# Side-chain changes in a minibinder against Meteorin

The starting design is an 86-residue minibinder that sets three helices against isoform 2 of Meteorin (the sequence here may be one domain of it). All structures and shifts in binding described below come from computation, not experiment.

Target: MLGACRPCSDAELLLAACTSDFVIHGTIHGVAHDTELQESVITVVVARVIRQTLPLFKEGSSEGQGRASIRTLLRCGVRPGPGSFLFMGWSRFGEAWLGCAPRFQEFSRVYSAALTTHLNPCEMALD

Starting binder: NALERFAKVFEGLDEESMKVLVEIIREATKSPNMKQAREAIAEILVEIMKNGGSPEEQLKYLKKNLEKFKEAIKKGKPFEPAKFNQ

Computed backbone of the complex, before any changes:
Amino acid sequence: MLGACRPCSDAELLLAACTSDFVIHGTIHGVAHDTELQESVITVVVARVIRQTLPLFKEGSSEGQGRASIRTLLRCGVRPGPGSFLFMGWSRFGEAWLGCAPRFQEFSRVYSAALTTHLNPCEMALD
Amino acid sequence: NALERFAKVFEGLDEESMKVLVEIIREATKSPNMKQAREAIAEILVEIMKNGGSPEEQLKYLKKNLEKFKEAIKKGKPFEPAKFNQ
Repeated sequence: MLGACRPCSDAELLLAACTSDFVIHGTIHGVAHDTELQESVITVVVARVIRQTLPLFKEGSSEGQGRASIRTLLRCGVRPGPGSFLFMGWSRFGEAWLGCAPRFQEFSRVYSAALTTHLNPCEMALD
Repeated sequence: NALERFAKVFEGLDEESMKVLVEIIREATKSPNMKQAREAIAEILVEIMKNGGSPEEQLKYLKKNLEKFKEAIKKGKPFEPAKFNQ
């Protein structure tokens, strides 16, 4: 259930993209740490919902809209960073939990390489 | 973590078995019930981890499941993974 606090390998990225409960393209608004729950909550600004199985994410059309929370373990030490990410993970009890969050350009490169070799497990509309 | 276990099983397969597993995932993403398809894939991975088997037995098991996925999609029915060594 609890994931490793490390970057996902290329294989993990491709599987997560194809089998997770959500795949969203967005930016980090902030990160809040909860020492009582031992969780970090990443507030993301959602630019695009590529896929979701439950309606946890909504694309924003104005500032302050399209924000959502993605949870992870406190010990993972997630920090805010500039730029866009592809957030992937699963839903638990109506809450989003982080699986992988590569930089969007990094994932695009991994996915393009997989397409070239026919090892992409699914087709994704990136952009 | 489930993604880490998948990566280890996947990276431990021979090349032909890797390709078959990718095809199974590809067929599963066509399923109208993605949650059930994910559970079925997880079950296949658990069967491989639990039983081990020779590379030939693993390939045979994966090919059998690929056929079952294709049939389930064609009929619009839920996929049910095969048992290892059947």

The binder's first helix lays L3, F6 and A7 across a helical patch around target E12 and L15, while binder E4 pairs with target R6. The second helix brings V22, I25 and R26 to the target loop from L119 to P121. From the third, R38 reaches target T19 and D21. Each step changes the template, meaning the best design so far, and is compared with it.

## Step 1: I to H at position 25

Binder I25, in the second helix, rests against target P121. Histidine brings a large predicted loss, and the variant cannot be placed reliably. A polar ring probably suits the nonpolar face of proline poorly.

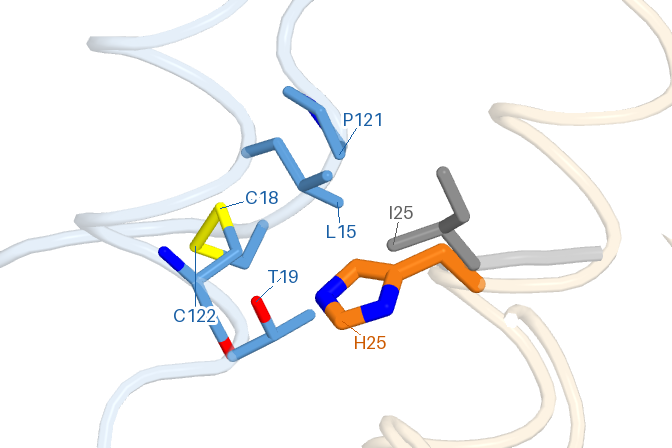
I to H at position 25, overlaid on the template's pose near target L15 and P121, with the old side chain gray, the new one orange and target residues blue. Here and below, any dashes link polar atoms that lie close in one sampled model; the text follows the consensus of the predictions, so the two can differ.

## Step 2: R to I at position 26

Next along that helix, R26 hydrogen-bonds to the backbone of target N120 and leans on P121. The isoleucine variant ranks far lower, with no dependable pose. Its side chain cannot donate a hydrogen bond, which may explain the loss.

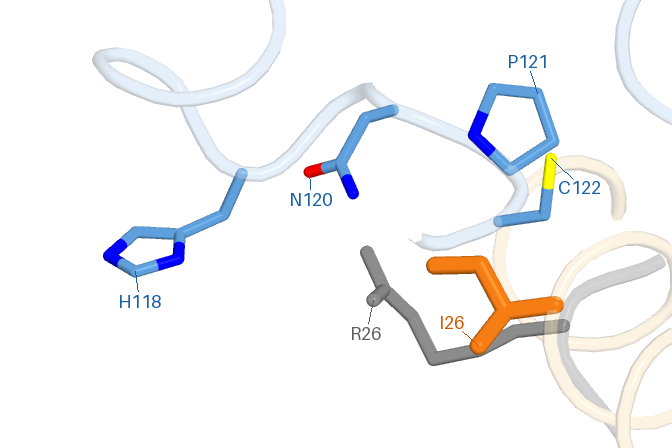
R to I at position 26, overlaid on the template's pose near target N120 and P121.

## Step 3: N to H at position 1

Binder N1, in the loop that opens the chain, only grazes target L2, G3 and A4. Histidine is predicted to impair binding severely. No convincing pose emerges, and such faint original contacts do not explain the result.

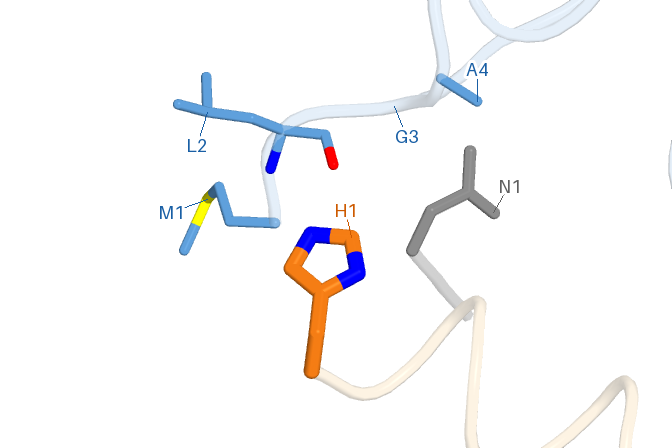
N to H at position 1, overlaid on the template's pose near target L2, G3 and A4.

## Step 4: E to K at position 4 and F to Y at position 6

In the binder's first helix, E4 forms a salt bridge with target R6, and F6 lies against target L15. Together the changes rank lower, and the pose is uncertain. Lysine might repel the arginine, but this step cannot separate the two effects.

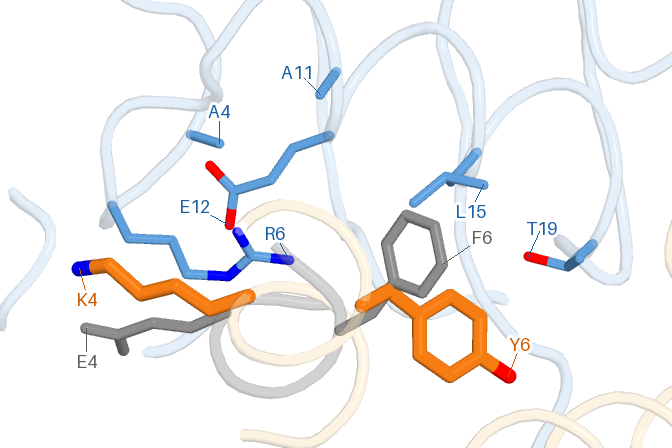
E to K at position 4 and F to Y at position 6, with target R6, E12 and L15.

## Step 5: L to M at position 3

Binder L3 nestles among target E12, L15, A16 and W90. With methionine, the design is predicted to bind more weakly and has no reliable placement. Branched leucine may fit this largely nonpolar site better than a longer, more flexible chain.

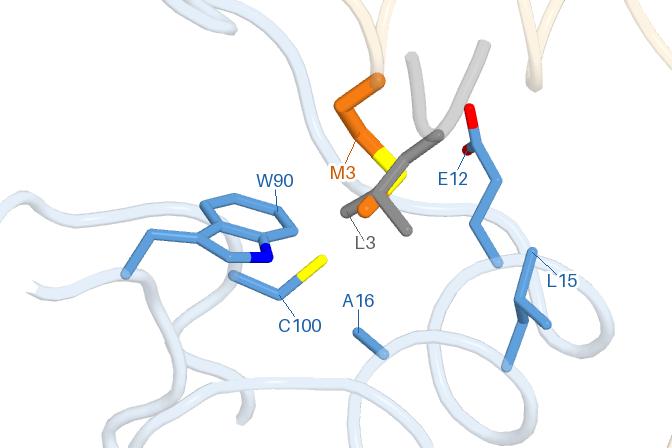
L to M at position 3, with target E12, L15, A16 and W90.

## Step 6: R to L at position 26

Leucine replaces the arginine that meets target N120 and P121. The predicted loss is large, and the complex is poorly defined. As with isoleucine, nonpolar bulk seems unable to stand in for arginine's reach and hydrogen bonding.

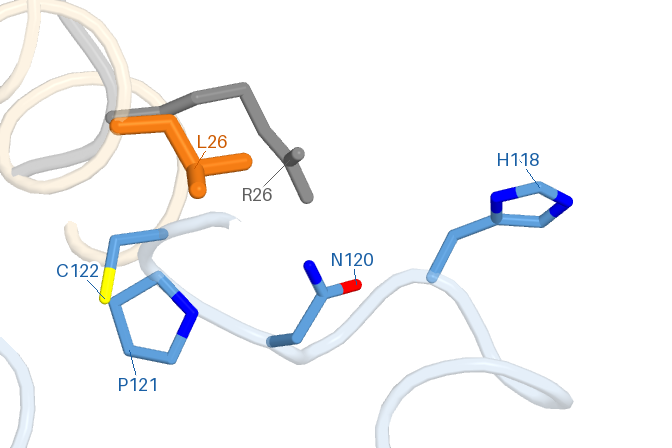
R to L at position 26, overlaid on the template's pose near target N120 and P121.

## Step 7: R to Q at positions 26 and 38

Binder R26 holds the target loop at N120. Binder R38 lies against target T19, hydrogen-bonds to its backbone and forms a salt bridge with D21. The double glutamine variant ranks far lower, without a trustworthy pose. Glutamine can hydrogen-bond but is shorter and uncharged, which could matter at either site.

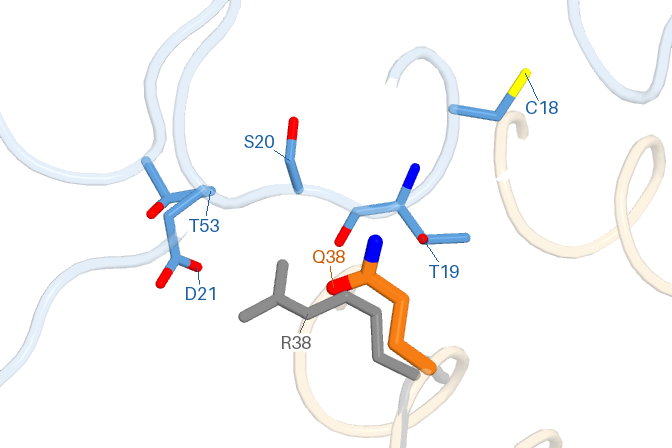
R to Q at position 38, overlaid on the template's pose near target T19 and D21.

## Step 8: I to L at position 25 and R to N at position 38

Binder I25 touches target P121, while binder R38 engages target T19 and D21. This variant is predicted to bind much more weakly, and its placement is unresolved. Leucine branches differently and asparagine cannot form a salt bridge, so either change could be responsible.

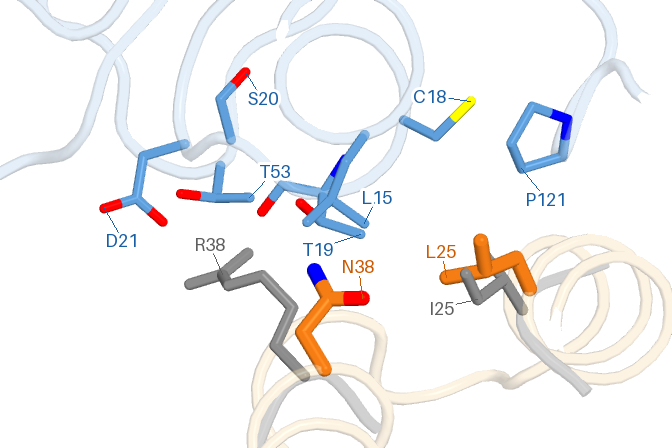
I to L at position 25 and R to N at position 38, overlaid on the template's pose near target T19, D21 and P121.

## Step 9: F to W at position 6

The template is still the starting design, whose F6 sits on target L15. Tryptophan gives a predicted gain and is carried forward. The larger ring only brushes target L15 and T19, but binder A7 and E11 now meet target A11. The benefit may come from a small resettling of the helix.

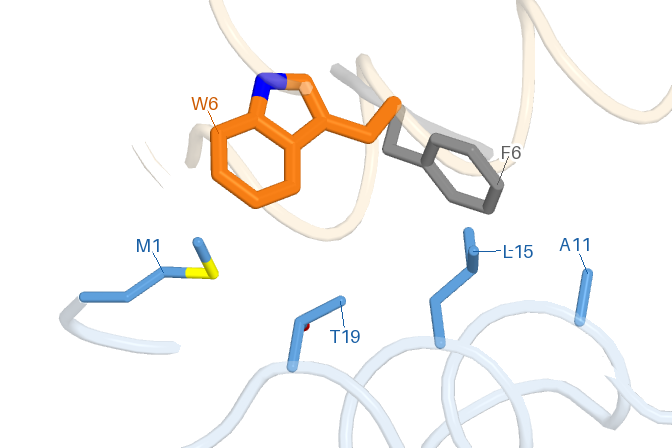
F to W at position 6, with target A11, L15 and T19.

## Step 10: M to K at position 18

Binder M18, in the second helix, makes glancing contact with target L119. Lysine is predicted to improve binding greatly and joins the template. It touches L119 just as lightly, so the contacts do not explain the gain. One possibility is that a charged residue better suits a position near solvent.

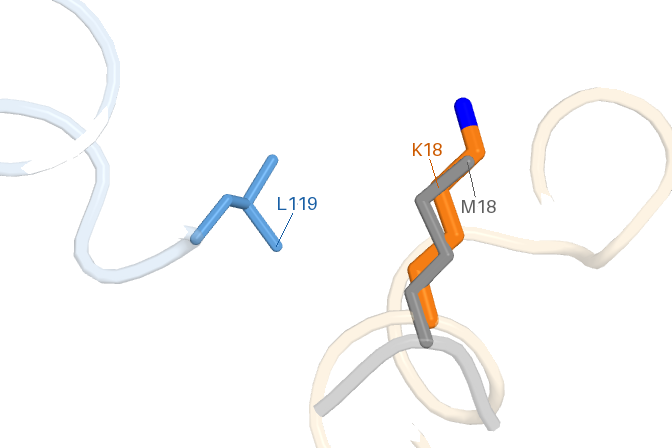
M to K at position 18, with target L119.

## Step 11: E to K at position 4

Binder E4 pairs with target R6 but also lies near the like-charged target E12. Lysine ranks lower, so glutamate stays. The salt bridge gives way to two neighboring positive charges, a likely source of the penalty.

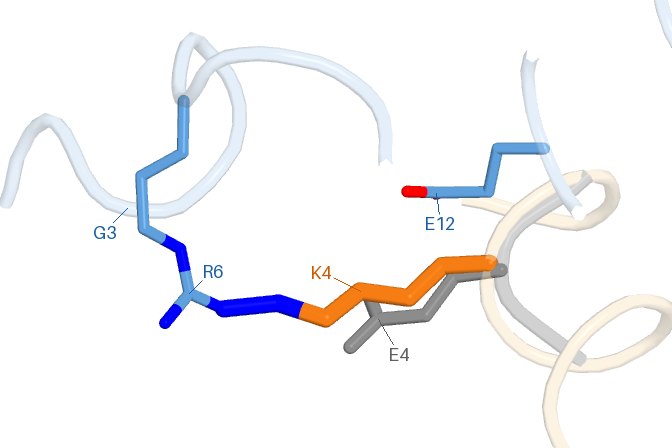
E to K at position 4, with target R6 and E12.

## Step 12: W to Y at position 6

Binder W6 skims target L15 and T19. The tyrosine variant is predicted to bind more tightly and becomes the template. Y6 fits against target A11 and L15, and binder F10, I25 and T29 gain contacts with target L119, L15 and C18, respectively. Binder A7 and E11 release target A11, and binder M34 leaves target T53. The smaller ring may let the first two helices seat more closely. This also hints that lysine caused the loss in step 4, although that template differed.

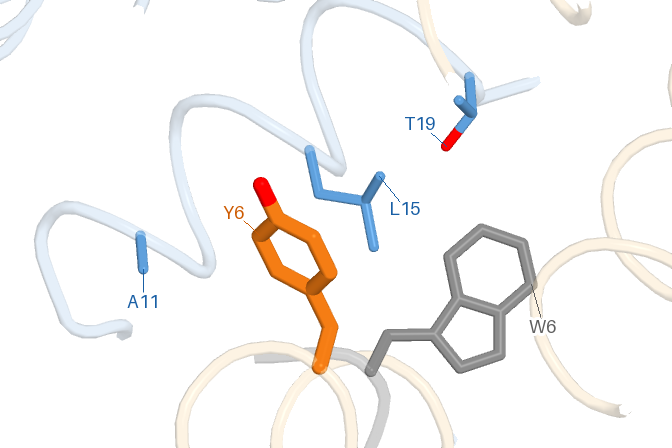
W to Y at position 6, with target A11, L15 and T19.

## Step 13: E to L at position 4

Binder E4 now has a backbone hydrogen bond to target E12 as well as its salt bridge with R6. Leucine produces a large predicted loss. L4 takes over the site formed by target E12, L15, A16 and W90, and binder L3 shifts to target T19. Binder N1 and E11 pick up target W90 and A11, respectively. A second leucine apparently competes for the nonpolar site and pulls the helix out of register.

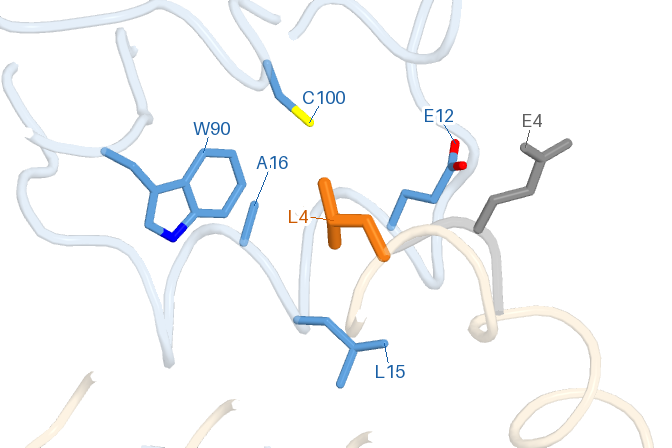
E to L at position 4, with the old binder overlaid on the new pose near target E12, L15, A16 and W90.

## Step 14: R to L at position 26

In this template, R26 hydrogen-bonds to both the backbone and side chain of target N120, rests on P121 and forms a salt bridge with E123. Leucine again ranks far lower and leaves the pose in doubt. It can supply none of those polar links, and gains elsewhere seem not to compensate.

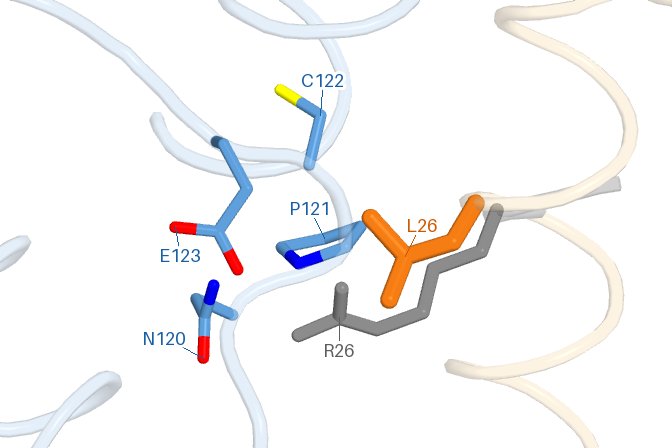
R to L at position 26, overlaid on the template's pose near target N120, P121 and E123.

## Step 15: A to L at position 2 and I to L at position 41

Binder A2, in the first helix, has no consistent target contact, and I41, in the third, just reaches target T19. The pair ranks higher, and both changes are kept. Binder L2 now lies against target L15, L41 remains marginal, and E4 loses its backbone hydrogen bond to target E12. Added nonpolar packing is a plausible reason, but neither change is tested alone.

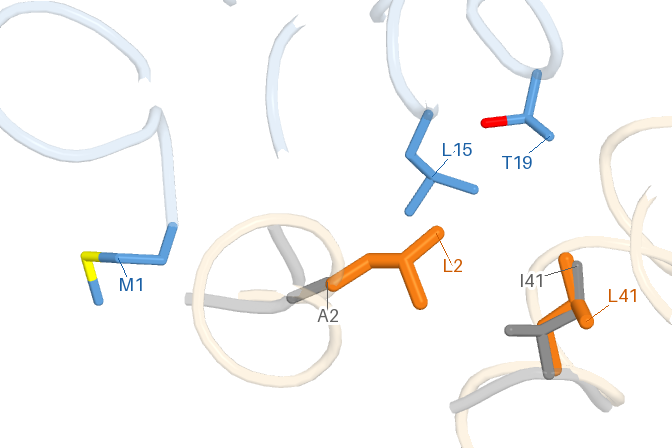
A to L at position 2 and I to L at position 41, with target L15 and T19.

## Step 16: E to K at position 4

Binder E4 retains its salt bridge with target R6. With lysine, predicted binding is essentially unchanged, and the template keeps glutamate. K4 lightly touches target E12 and, unlike in step 11, does not crowd R6. The salt bridge may be dispensable here if that repulsion is avoided.

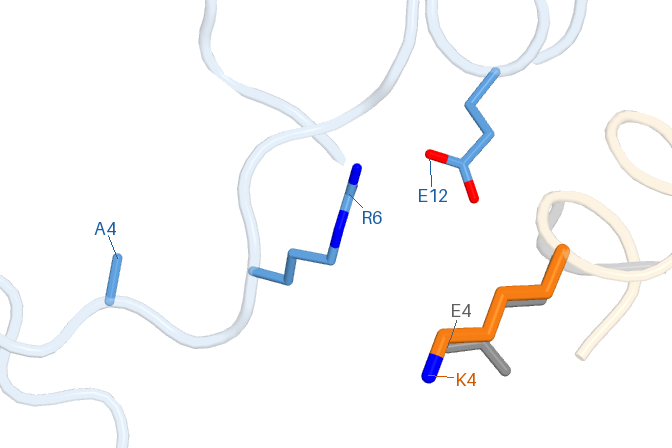
E to K at position 4, with target A4, R6 and E12.

## Step 17: Y to M at position 6

Binder Y6 covers target A11 and L15. Methionine is predicted to impair binding and is not kept. M6 only grazes target L15. Binder L2 and I25 lose that residue and binder V22 loses target P121, although binder A7 and E11 regain target A11. Tyrosine's ring probably supports the surrounding packing better than a flexible chain does.

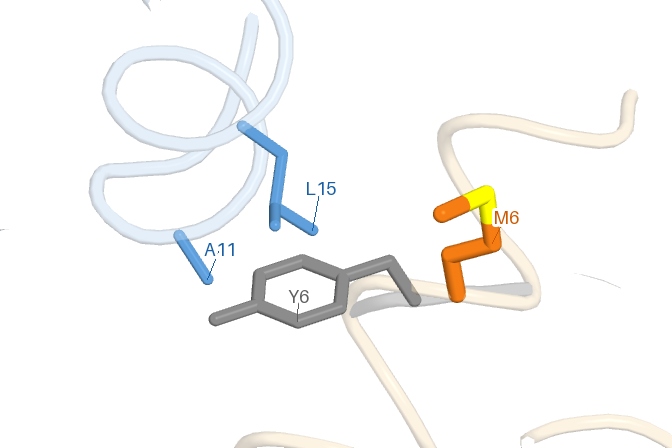
Y to M at position 6, with target A11 and L15.

## The final design

The best design overall comes from step 15 and ranks far higher than the start. It carries A to L at position 2, F to Y at position 6, M to K at position 18 and I to L at position 41, and its interface is modelled with confidence.

Final binder: NLLERYAKVFEGLDEESKKVLVEIIREATKSPNMKQAREALAEILVEIMKNGGSPEEQLKYLKKNLEKFKEAIKKGKPFEPAKFNQ

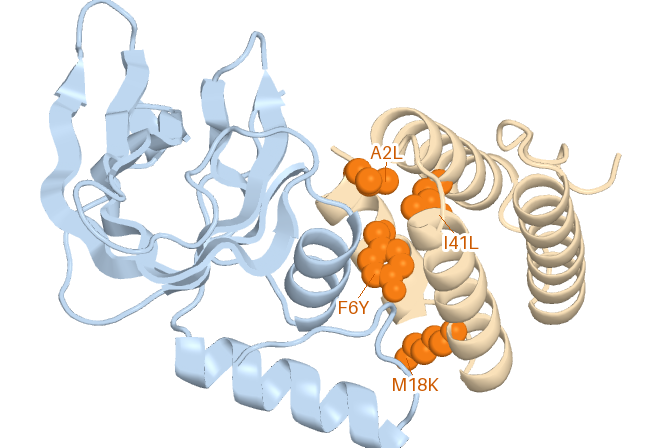
The final complex, with the target pale blue, the binder pale orange and side chains that differ from the start as orange spheres.

## What this target wants from a binder

The predictions favor close, largely nonpolar packing around target L15, with leucine at binder position 3, tyrosine at 6 and isoleucine at 25, which also reaches target P121. Leucine at 2 adds to this cluster, though its support is shared with leucine at 41. Lysine is strongly preferred to methionine at 18, for reasons the contacts do not reveal.

They also favor two arginines that combine hydrogen bonds to the target backbone with salt bridges: binder R26 at target N120 and E123, and binder R38 at target T19 and D21. The case for R26 is firmer, since R38 is never changed alone.

In the binder, the predictions argue against histidine at 1 or 25, methionine at 3 or 6, and leucine or isoleucine at 26. At position 4, glutamate is the safest choice: lysine is neutral at best, and leucine is modelled to displace its neighbor from the target's nonpolar site.